Student: The target is a penicillinase repressor from Anaerobutyricum hallii, possibly just one domain of it. Its sequence is: MTDSIIRLTKSEEKIMKMFWKQNGEPLTSSEVVEASPDRNWKASSVHLLLNSLLNKGVIEVRGFKRTAKNYARTFQPSLSKIESTYIILS

The starting binder is a nanobody: QVQLVESGGGLVQPGGSLRLSCAASGFTISNAVMGWYRQAPGKQRELVARFLSVDNTEYADSVKGRFTISGDNAKNTVYLQMNSLKPEDTAVYYCNALRFKGSSDEDYSEYWGQGTQVTVSS

The two are predicted to dock like this:
């Protein structure tokens, strides 16, 4: 099928680079914040940024972890989508 | 617009097998915690199986080794394979979804299907 083109913002790029430093391991949103000490984005924005990356298809929900109250999504790079996508960095 | 539709129930003899299906619409099952519950006459609804990830599934002790929950993202459908069925498995089986709403991992809604009857008797 045809490849697609996806543009990432600077904050989205930082998150994707962080995932690659973690070898693409599935992370919760709080773990993404913890793994991003040099982030150019506010911790309070992490859910919006991850949802944006989900909508762009470059990350996926891998599963869920139990928390004290309920469940948290875990996220990882979507390797099949990334391999078929021409990503343009800002 | 969220809808969960169970199917696959019926009458089966002890030791038999059934596969229940839960077709979801209005959301993608990979973005929800999917599960199966059951309610026997005169009893409270109880968890049967819950799918958290491909390597993290939870089962009630009474069904471990006999029941398997699985998902098919392409069909947006969750299954419950029920083997070695016993009369005590007789119940209405309900599909359940905890669907994330987007702004927070703690912000989700719970949905239930209408149920499918499973009867295990000779």
């Amino acid at each position: 099928m045809t490849d697609s083109i996806i543009r990432l913002t600077k904050s989205e790029e930082k998150i994707m680079k962080m995932f690659w430093k973690q070898n693409g391991e599935p992370l919760t949103s709080s773990e993404v914040v913890e793994a991003s000490p040099d982030r150019n984005w506010k911790a309070s924005s992490v859910h919006l940024l991850l949802n944006s990356l989900l909508n762009k298809g470059v990350i996926e929900v891998r599963g869920f972890k139990r928390t004290a109250k309920n469940y948290a999504r875990t996220f990882q790079p979507s390797l099949s989508k990334i391999e078929s996508t021409y990503i343009i960095l800002s | 617009q969220v809808q969960l539709v169970e199917s696959g129930g019926g009458l089966v003899q002890p030791g038999g097998s059934l596969r229940l299906s839960c077709a979801a619409s209005g959301f993608t099952i990979s973005n929800a915690v999917m599960g199966w519950y059951r309610q026997a006459p005169g009893k409270q609804r109880e968890l049967v199986a819950r799918f958290l990830s491909v390597d993290n599934t939870e089962y009630a002790d009474s069904v471990k080794g006999r029941f398997t929950i699985s998902g098919d993202n392409a069909k947006n459908t969750v299954y419950l394979q029920m083997n070695s069925l016993k009369p005590e498995d007789t119940a209405v089986y309900y599909c359940n979804a905890l669907r994330f709403k987007g702004s927070s991992d703690e912000d989700y809604s719970e949905y239930w299907g209408q149920g499918t009857q499973v009867t295990v008797s000779s």

Where is the site?

Tutor: It centers on the target's stretch from Glu60 to Arg73, mostly strands, beside helix residues including His47 and Asn51. Numbering runs sequentially along each chain, without an antibody scheme. Every structure and verdict on binding here is predicted, not measured.

Student: Taking the starting binder as the template, what do Ser53Glu, Asn56Arg and Phe100Val do?

Tutor: The variant is less likely to bind, by the model. In CDR3, Phe100 lay against the target's Phe64 and Arg73, while the two CDR2 residues only brushed the site. Valine may be too short there, but no reliable placement emerges to show it.

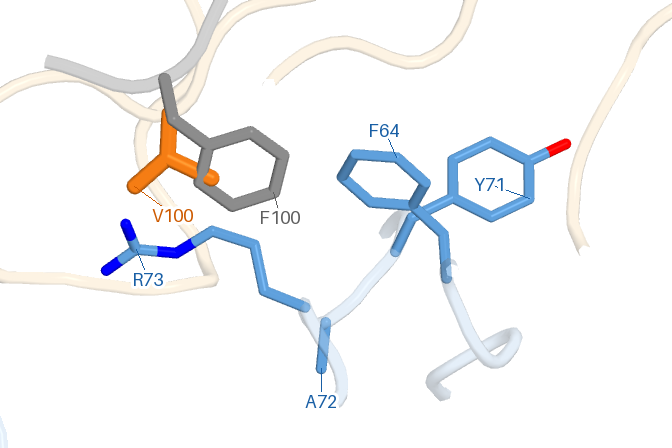
Phe100Val near target Phe64, Tyr71 and Arg73, with the old side chain gray, the new one orange and target residues blue. These views use one predicted model apiece and draw its polar contacts as dashes; the text goes by what most predictions agree on, which may be fewer bonds.

Student: What about Ser30Asp, Asp55Asn and Tyr108Asp?

Tutor: Predicted binding becomes less likely. Neutral Asn55 loses the salt bridge to target Arg62, and Asp108 gives up tyrosine's hydrogen bond and packing with target Asn70. Position 30, in CDR1, stays peripheral. Either loss could matter, and the template stands.

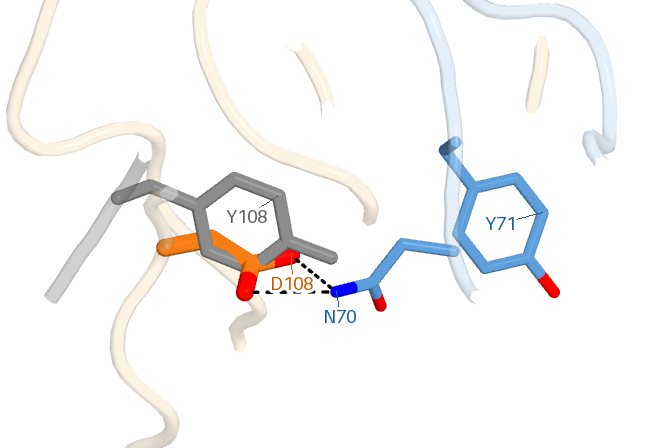
Tyr108Asp beside target Asn70 and Tyr71.

Student: And Ser30Gln with Lys101Ala?

Tutor: The model finds this variant more likely to bind, so it becomes the template. Serine only grazed target Val61, whereas the longer glutamine hydrogen-bonds to its backbone. Binder Leu52 also settles against target Phe64. Neither residue at 101 makes lasting contact, though that replacement may still contribute.

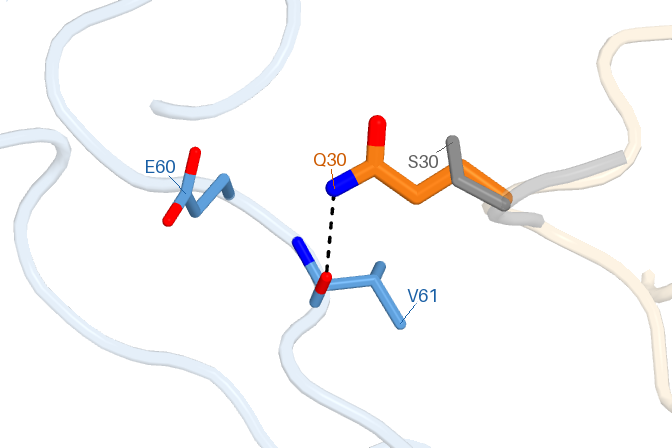
Ser30Gln beside target Glu60 and Val61.

Student: How do Gln30Trp and Arg50Ser fare?

Tutor: They leave the binder less likely to bind, by the model. Tryptophan drops the Val61 hydrogen bond. Arg50, in CDR2, both hydrogen-bonded to target Tyr71 and lay against it, and serine apparently cannot reach. Binder Asp55 loses its salt bridge too.

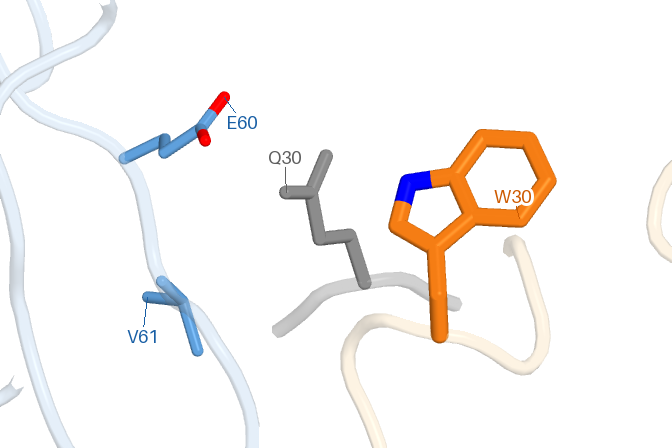
Gln30Trp beside target Glu60 and Val61.

Student: Suppose we take Ser53Gly, Phe100Leu and Ser103Ile.

Tutor: Binding is predicted to be more likely, and all three enter the template. Leu100 keeps Arg73 but leaves the target's Phe64 and Tyr71. Binder Tyr108 now rests on Tyr71 and bonds to its backbone, Asn56 bonds to Phe64's backbone, and Ile103's backbone bonds to target Asn51. Position 53 remains marginal. The smaller leucine may let CDR3 settle differently, but no replacement is tested alone.

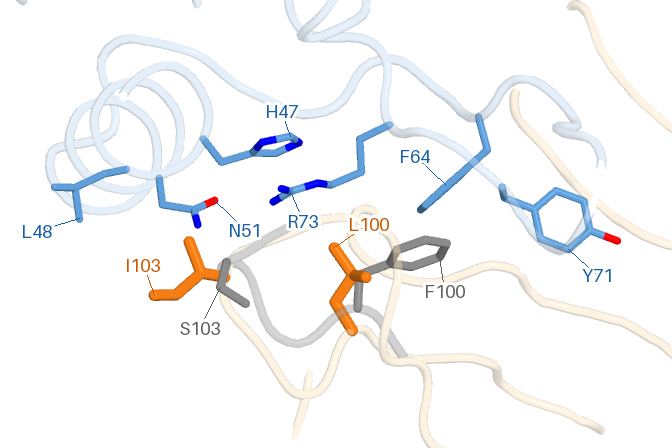
Phe100Leu and Ser103Ile with target His47, Asn51, Phe64, Tyr71 and Arg73.

Student: What happens with Leu98Phe, Ser104Lys and Asp105Gly?

Tutor: That variant is far less likely to bind, by the model. Position 98 still touches target Tyr71, and 104 still touches His47. Asp105, however, had a salt bridge to target Arg73, a hydrogen bond to its backbone and packing with Ala72. Glycine loses these, making it the likeliest cause.

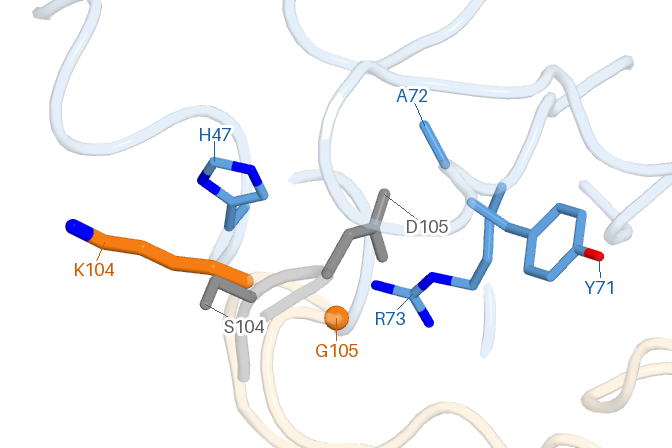
Asp105Gly and Ser104Lys near target His47, Ala72 and Arg73.

Student: And Arg50Ile, Leu100Gln and Ser104Leu?

Tutor: The model rates binding less likely. Gln100 adds a hydrogen bond to target Arg73, but Ile50 hardly meets Tyr71, Leu104 eases off His47, and the bonds from binder Asn56 and Ile103 vanish. Removing Arg50's positive charge from beside target Arg66 might seem helpful, yet its hold on Tyr71 may be worth more.

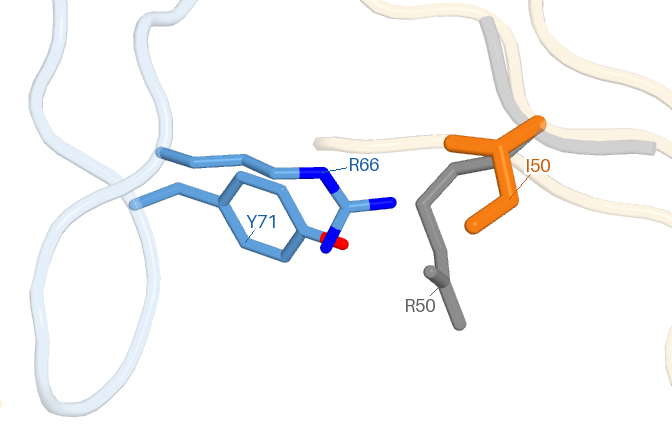
Arg50Ile beside target Arg66 and Tyr71.

Student: What do Ala32Gly, Arg50Phe and Tyr108Trp give?

Tutor: A variant much less likely to bind, as modelled. Phe50 leans on target Arg66 instead of holding Tyr71. Trp108 stays against the target's aromatic pair but loses Asn70 and the bond to Tyr71's backbone. Position 32 still skims Phe64. Added rings seem not to make up for the lost hydrogen bonds.

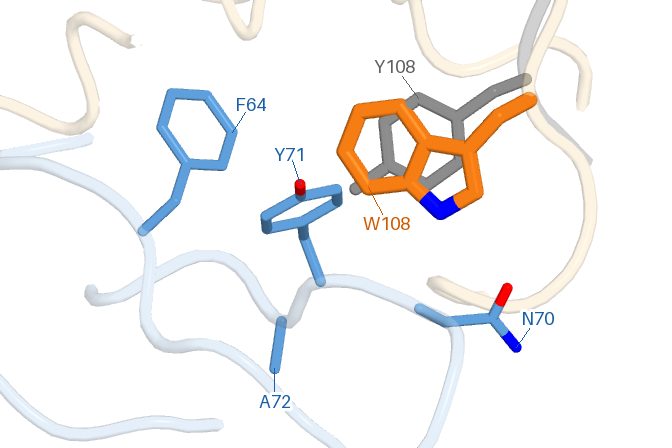
Tyr108Trp with target Phe64, Asn70 and Tyr71.

Student: How about Gln30Arg, Val54Arg and Tyr108Val?

Tutor: By the model, binding is far less likely. Arg30 trades the Val61 hydrogen bond for a salt bridge with target Glu60. Arg54 brings positive charge near target Arg62, and little Val108 withdraws from Phe64 and Tyr71. Binder Ile103 loses its Asn51 bond. A new salt bridge is evidently no guarantee.

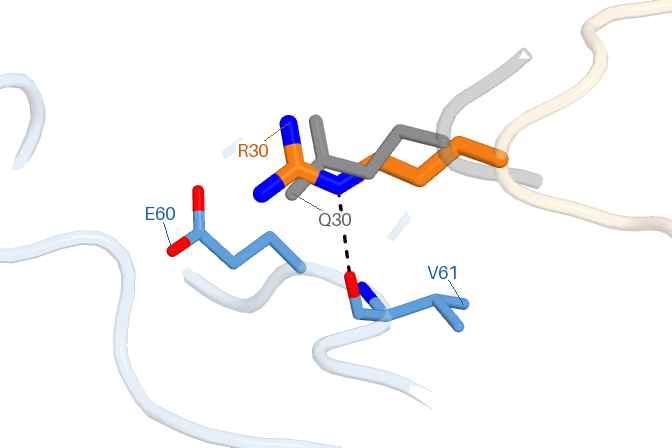
Gln30Arg beside target Glu60 and Val61.

Student: And Asp105Trp with Glu106Leu?

Tutor: This pair makes predicted binding much less likely. Neither new side chain keeps hold of the target. Glu106 only brushed target Asn70, so losing Asp105's charge pairing with Arg73 is the more plausible explanation.

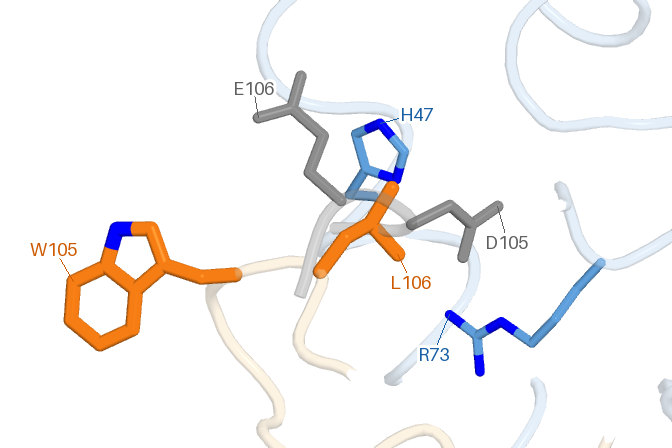
Asp105Trp and Glu106Leu near target His47 and Arg73, with the old binder laid onto the new pose.

Student: What comes of Val54Arg, Arg99Asp and Tyr108Val?

Tutor: This variant is more likely to bind, by the model, and becomes the template. Arg54 lies against target Arg62 despite their like charges, as arginines can. Val108 again relinquishes the aromatic pair, and the bonds from Asn56 and Ile103 go, but binder Leu100 reaches Phe64 and Asn31 hydrogen-bonds to Arg73.

The earlier variant with Arg54 and Val108 differs only at 30 and 99, so keeping Gln30, gaining Asp99 or both makes the difference. Position 99 has no lasting contact either way, but an acid there might suit this arginine-rich site or reshape CDR3.

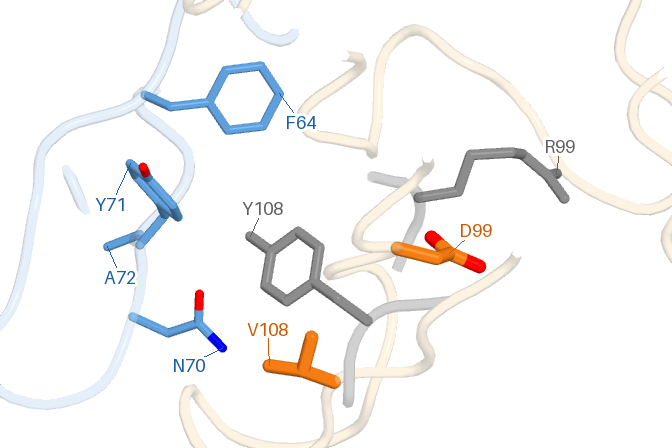
Tyr108Val and Arg99Asp with target Phe64, Asn70 and Tyr71.

Student: From there, what about Asn31Lys, Leu100Tyr and Val108Ile?

Tutor: The model calls it far less likely to bind. The binder shifts, and both 31 and 100 let go of target Arg73, which could repel lysine. Ile108 gains contact with Phe64 and Tyr71, but the template's hydrogen bonds from Ala101 to target Asn51 and from Asp105 to His47 disappear.

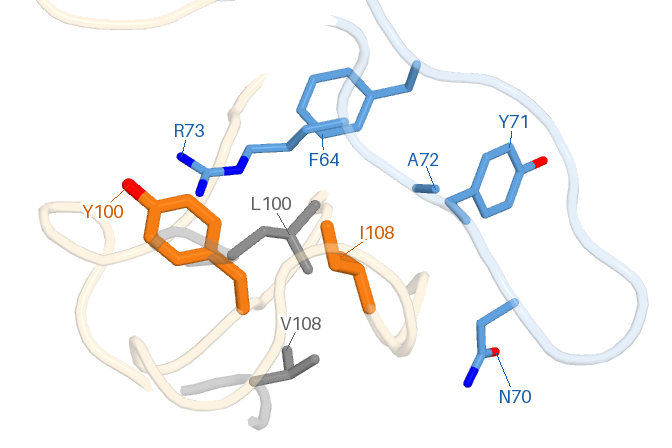
Leu100Tyr and Val108Ile with target Phe64, Tyr71 and Arg73.

Student: And Asn31Thr, Arg54Glu and Ala101Pro?

Tutor: Binding is much less likely in the prediction, with no dependable arrangement to inspect. Asn31 held target Arg73, Arg54 lay along Arg62, and Ala101's backbone bonded to Asn51. Proline lacks a backbone NH and stiffens a loop, which might outweigh any attraction between Glu54 and Arg62.

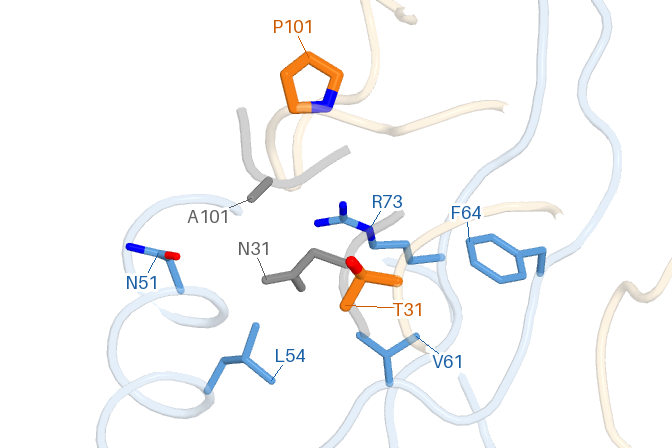
Asn31Thr and Ala101Pro near target Asn51, Phe64 and Arg73.

Student: What if Asn31Lys and Leu100Tyr come with Arg54Leu?

Tutor: That is far less likely to bind, by the model. Tyr100 keeps leucine's packing and hydrogen-bonds to target Asn70 and Tyr71's backbone, while Leu54 still touches Arg62. But Lys31 leaves Arg73, Asp55 loses its salt bridge, and the links to Asn51 and His47 break again. Lys31 and Tyr100 appear together in both variants, so their effects cannot be separated.

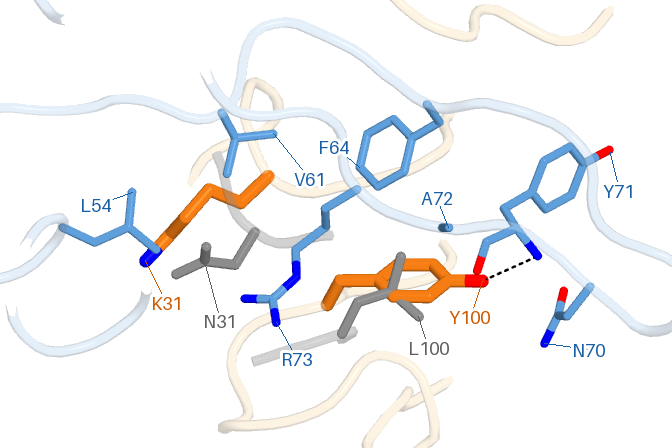
Leu100Tyr and Asn31Lys with target Phe64, Asn70, Tyr71 and Arg73.

Student: How do Leu52Ser, Ile103Val and Asp105Ile turn out?

Tutor: Much less likely to bind, according to the model, which cannot place the variant with confidence. Leu52 paired backbones with target Phe64 and covered Tyr71, a job serine is probably too small and polar to complete. Isoleucine cannot supply Asp105's side-chain hydrogen bonding at His47. Ile103 was only lightly engaged.

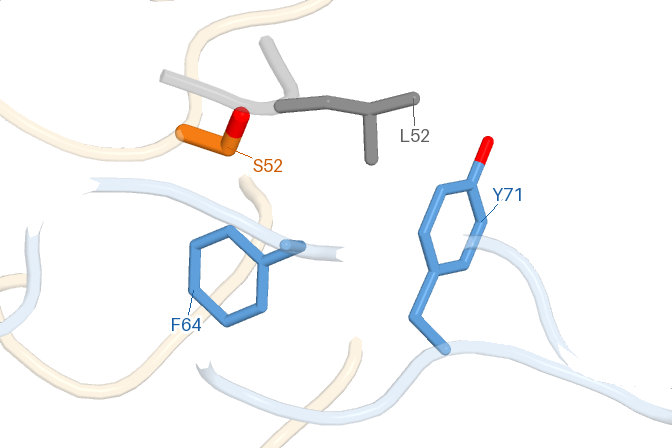
Leu52Ser beside target Phe64 and Tyr71.

Student: And Asn31Asp, Leu52Lys and Ser104Val?

Tutor: Predicted binding is again far less likely, and the placement is uncertain. Asp31 could in principle pair with target Arg73, but Lys52 replaces a hydrophobic contact on Tyr71 with a charge, close to the target's arginines. Ser104 only skimmed His47. I suspect position 52, without contacts to confirm it.

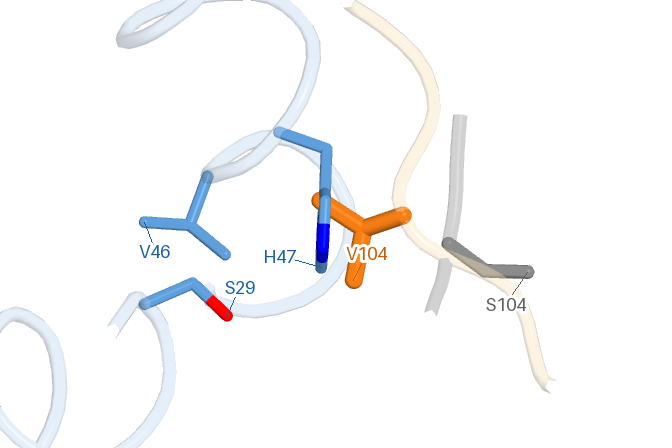
Ser104Val near target Ser29, Val46 and His47, with the variant laid onto the earlier design's pose.

Student: What about Val33Leu, Arg54Lys and Gly102Ser?

Tutor: By the model, the variant is far less likely to bind. Leu33 retains target Phe64 and Tyr71, and Lys54 still meets Arg62. Ser102, though, loses glycine's backbone bond to Asn51, while binder Gln30 releases Val61 and Asn31 loosens on Arg73. Perhaps the larger leucine displaces CDR1, or CDR3 needs glycine's flexibility.

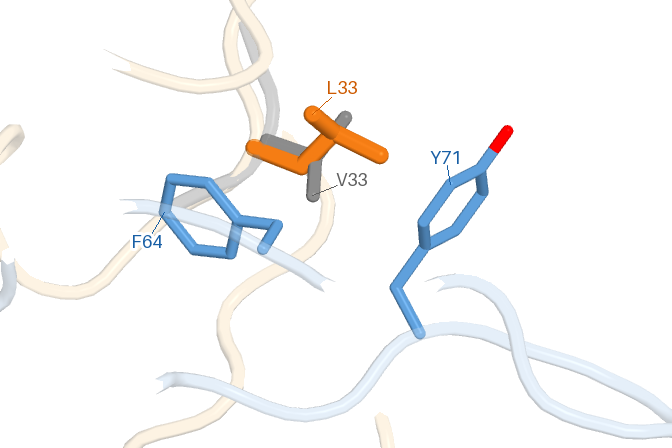
Val33Leu beside target Phe64 and Tyr71.

Student: Which design comes out best overall?

Tutor: The template carrying Ser30Gln, Ser53Gly, Val54Arg, Arg99Asp, Phe100Leu, Lys101Ala, Ser103Ile and Tyr108Val. Its modelled interface is confident, and it is predicted to be far more likely to bind than the starting nanobody. Its sequence is: QVQLVESGGGLVQPGGSLRLSCAASGFTIQNAVMGWYRQAPGKQRELVARFLGRDNTEYADSVKGRFTISGDNAKNTVYLQMNSLKPEDTAVYYCNALDLAGISDEDVSEYWGQGTQVTVSS

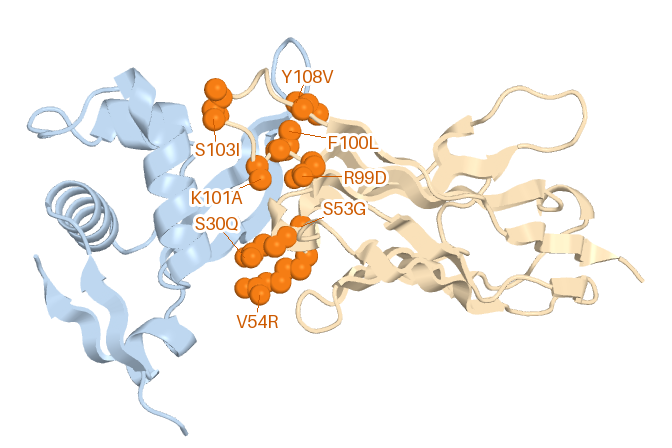
The whole final complex, with the target pale blue, the binder pale orange and side chains that differ from the start as orange spheres.

Student: So what does this target want from a binder?

Tutor: The predictions favor modest hydrophobic side chains over the target's Phe64 and Tyr71, supplied by binder Val33, Leu52, Leu98 and Leu100, with Arg50 hydrogen-bonding to Tyr71. Around that core, they favor acids at binder 55 and 58 facing target Arg62 and Arg66, and neutral amides at 30 and 31 for Val61's backbone and Arg73. In CDR3, small Ala101 and Gly102 offer their backbones to target Asn51, while Asp105 serves Arg73 or, in the best design, His47.

They argue against replacing Arg50 or Asp105, putting polar residues at 52, or adding bulk at 30 and 100. Because the replacements come in groups, these preferences are inferences, but extra bulk or a new salt bridge does not pay off in the variants where existing hydrogen bonds are lost.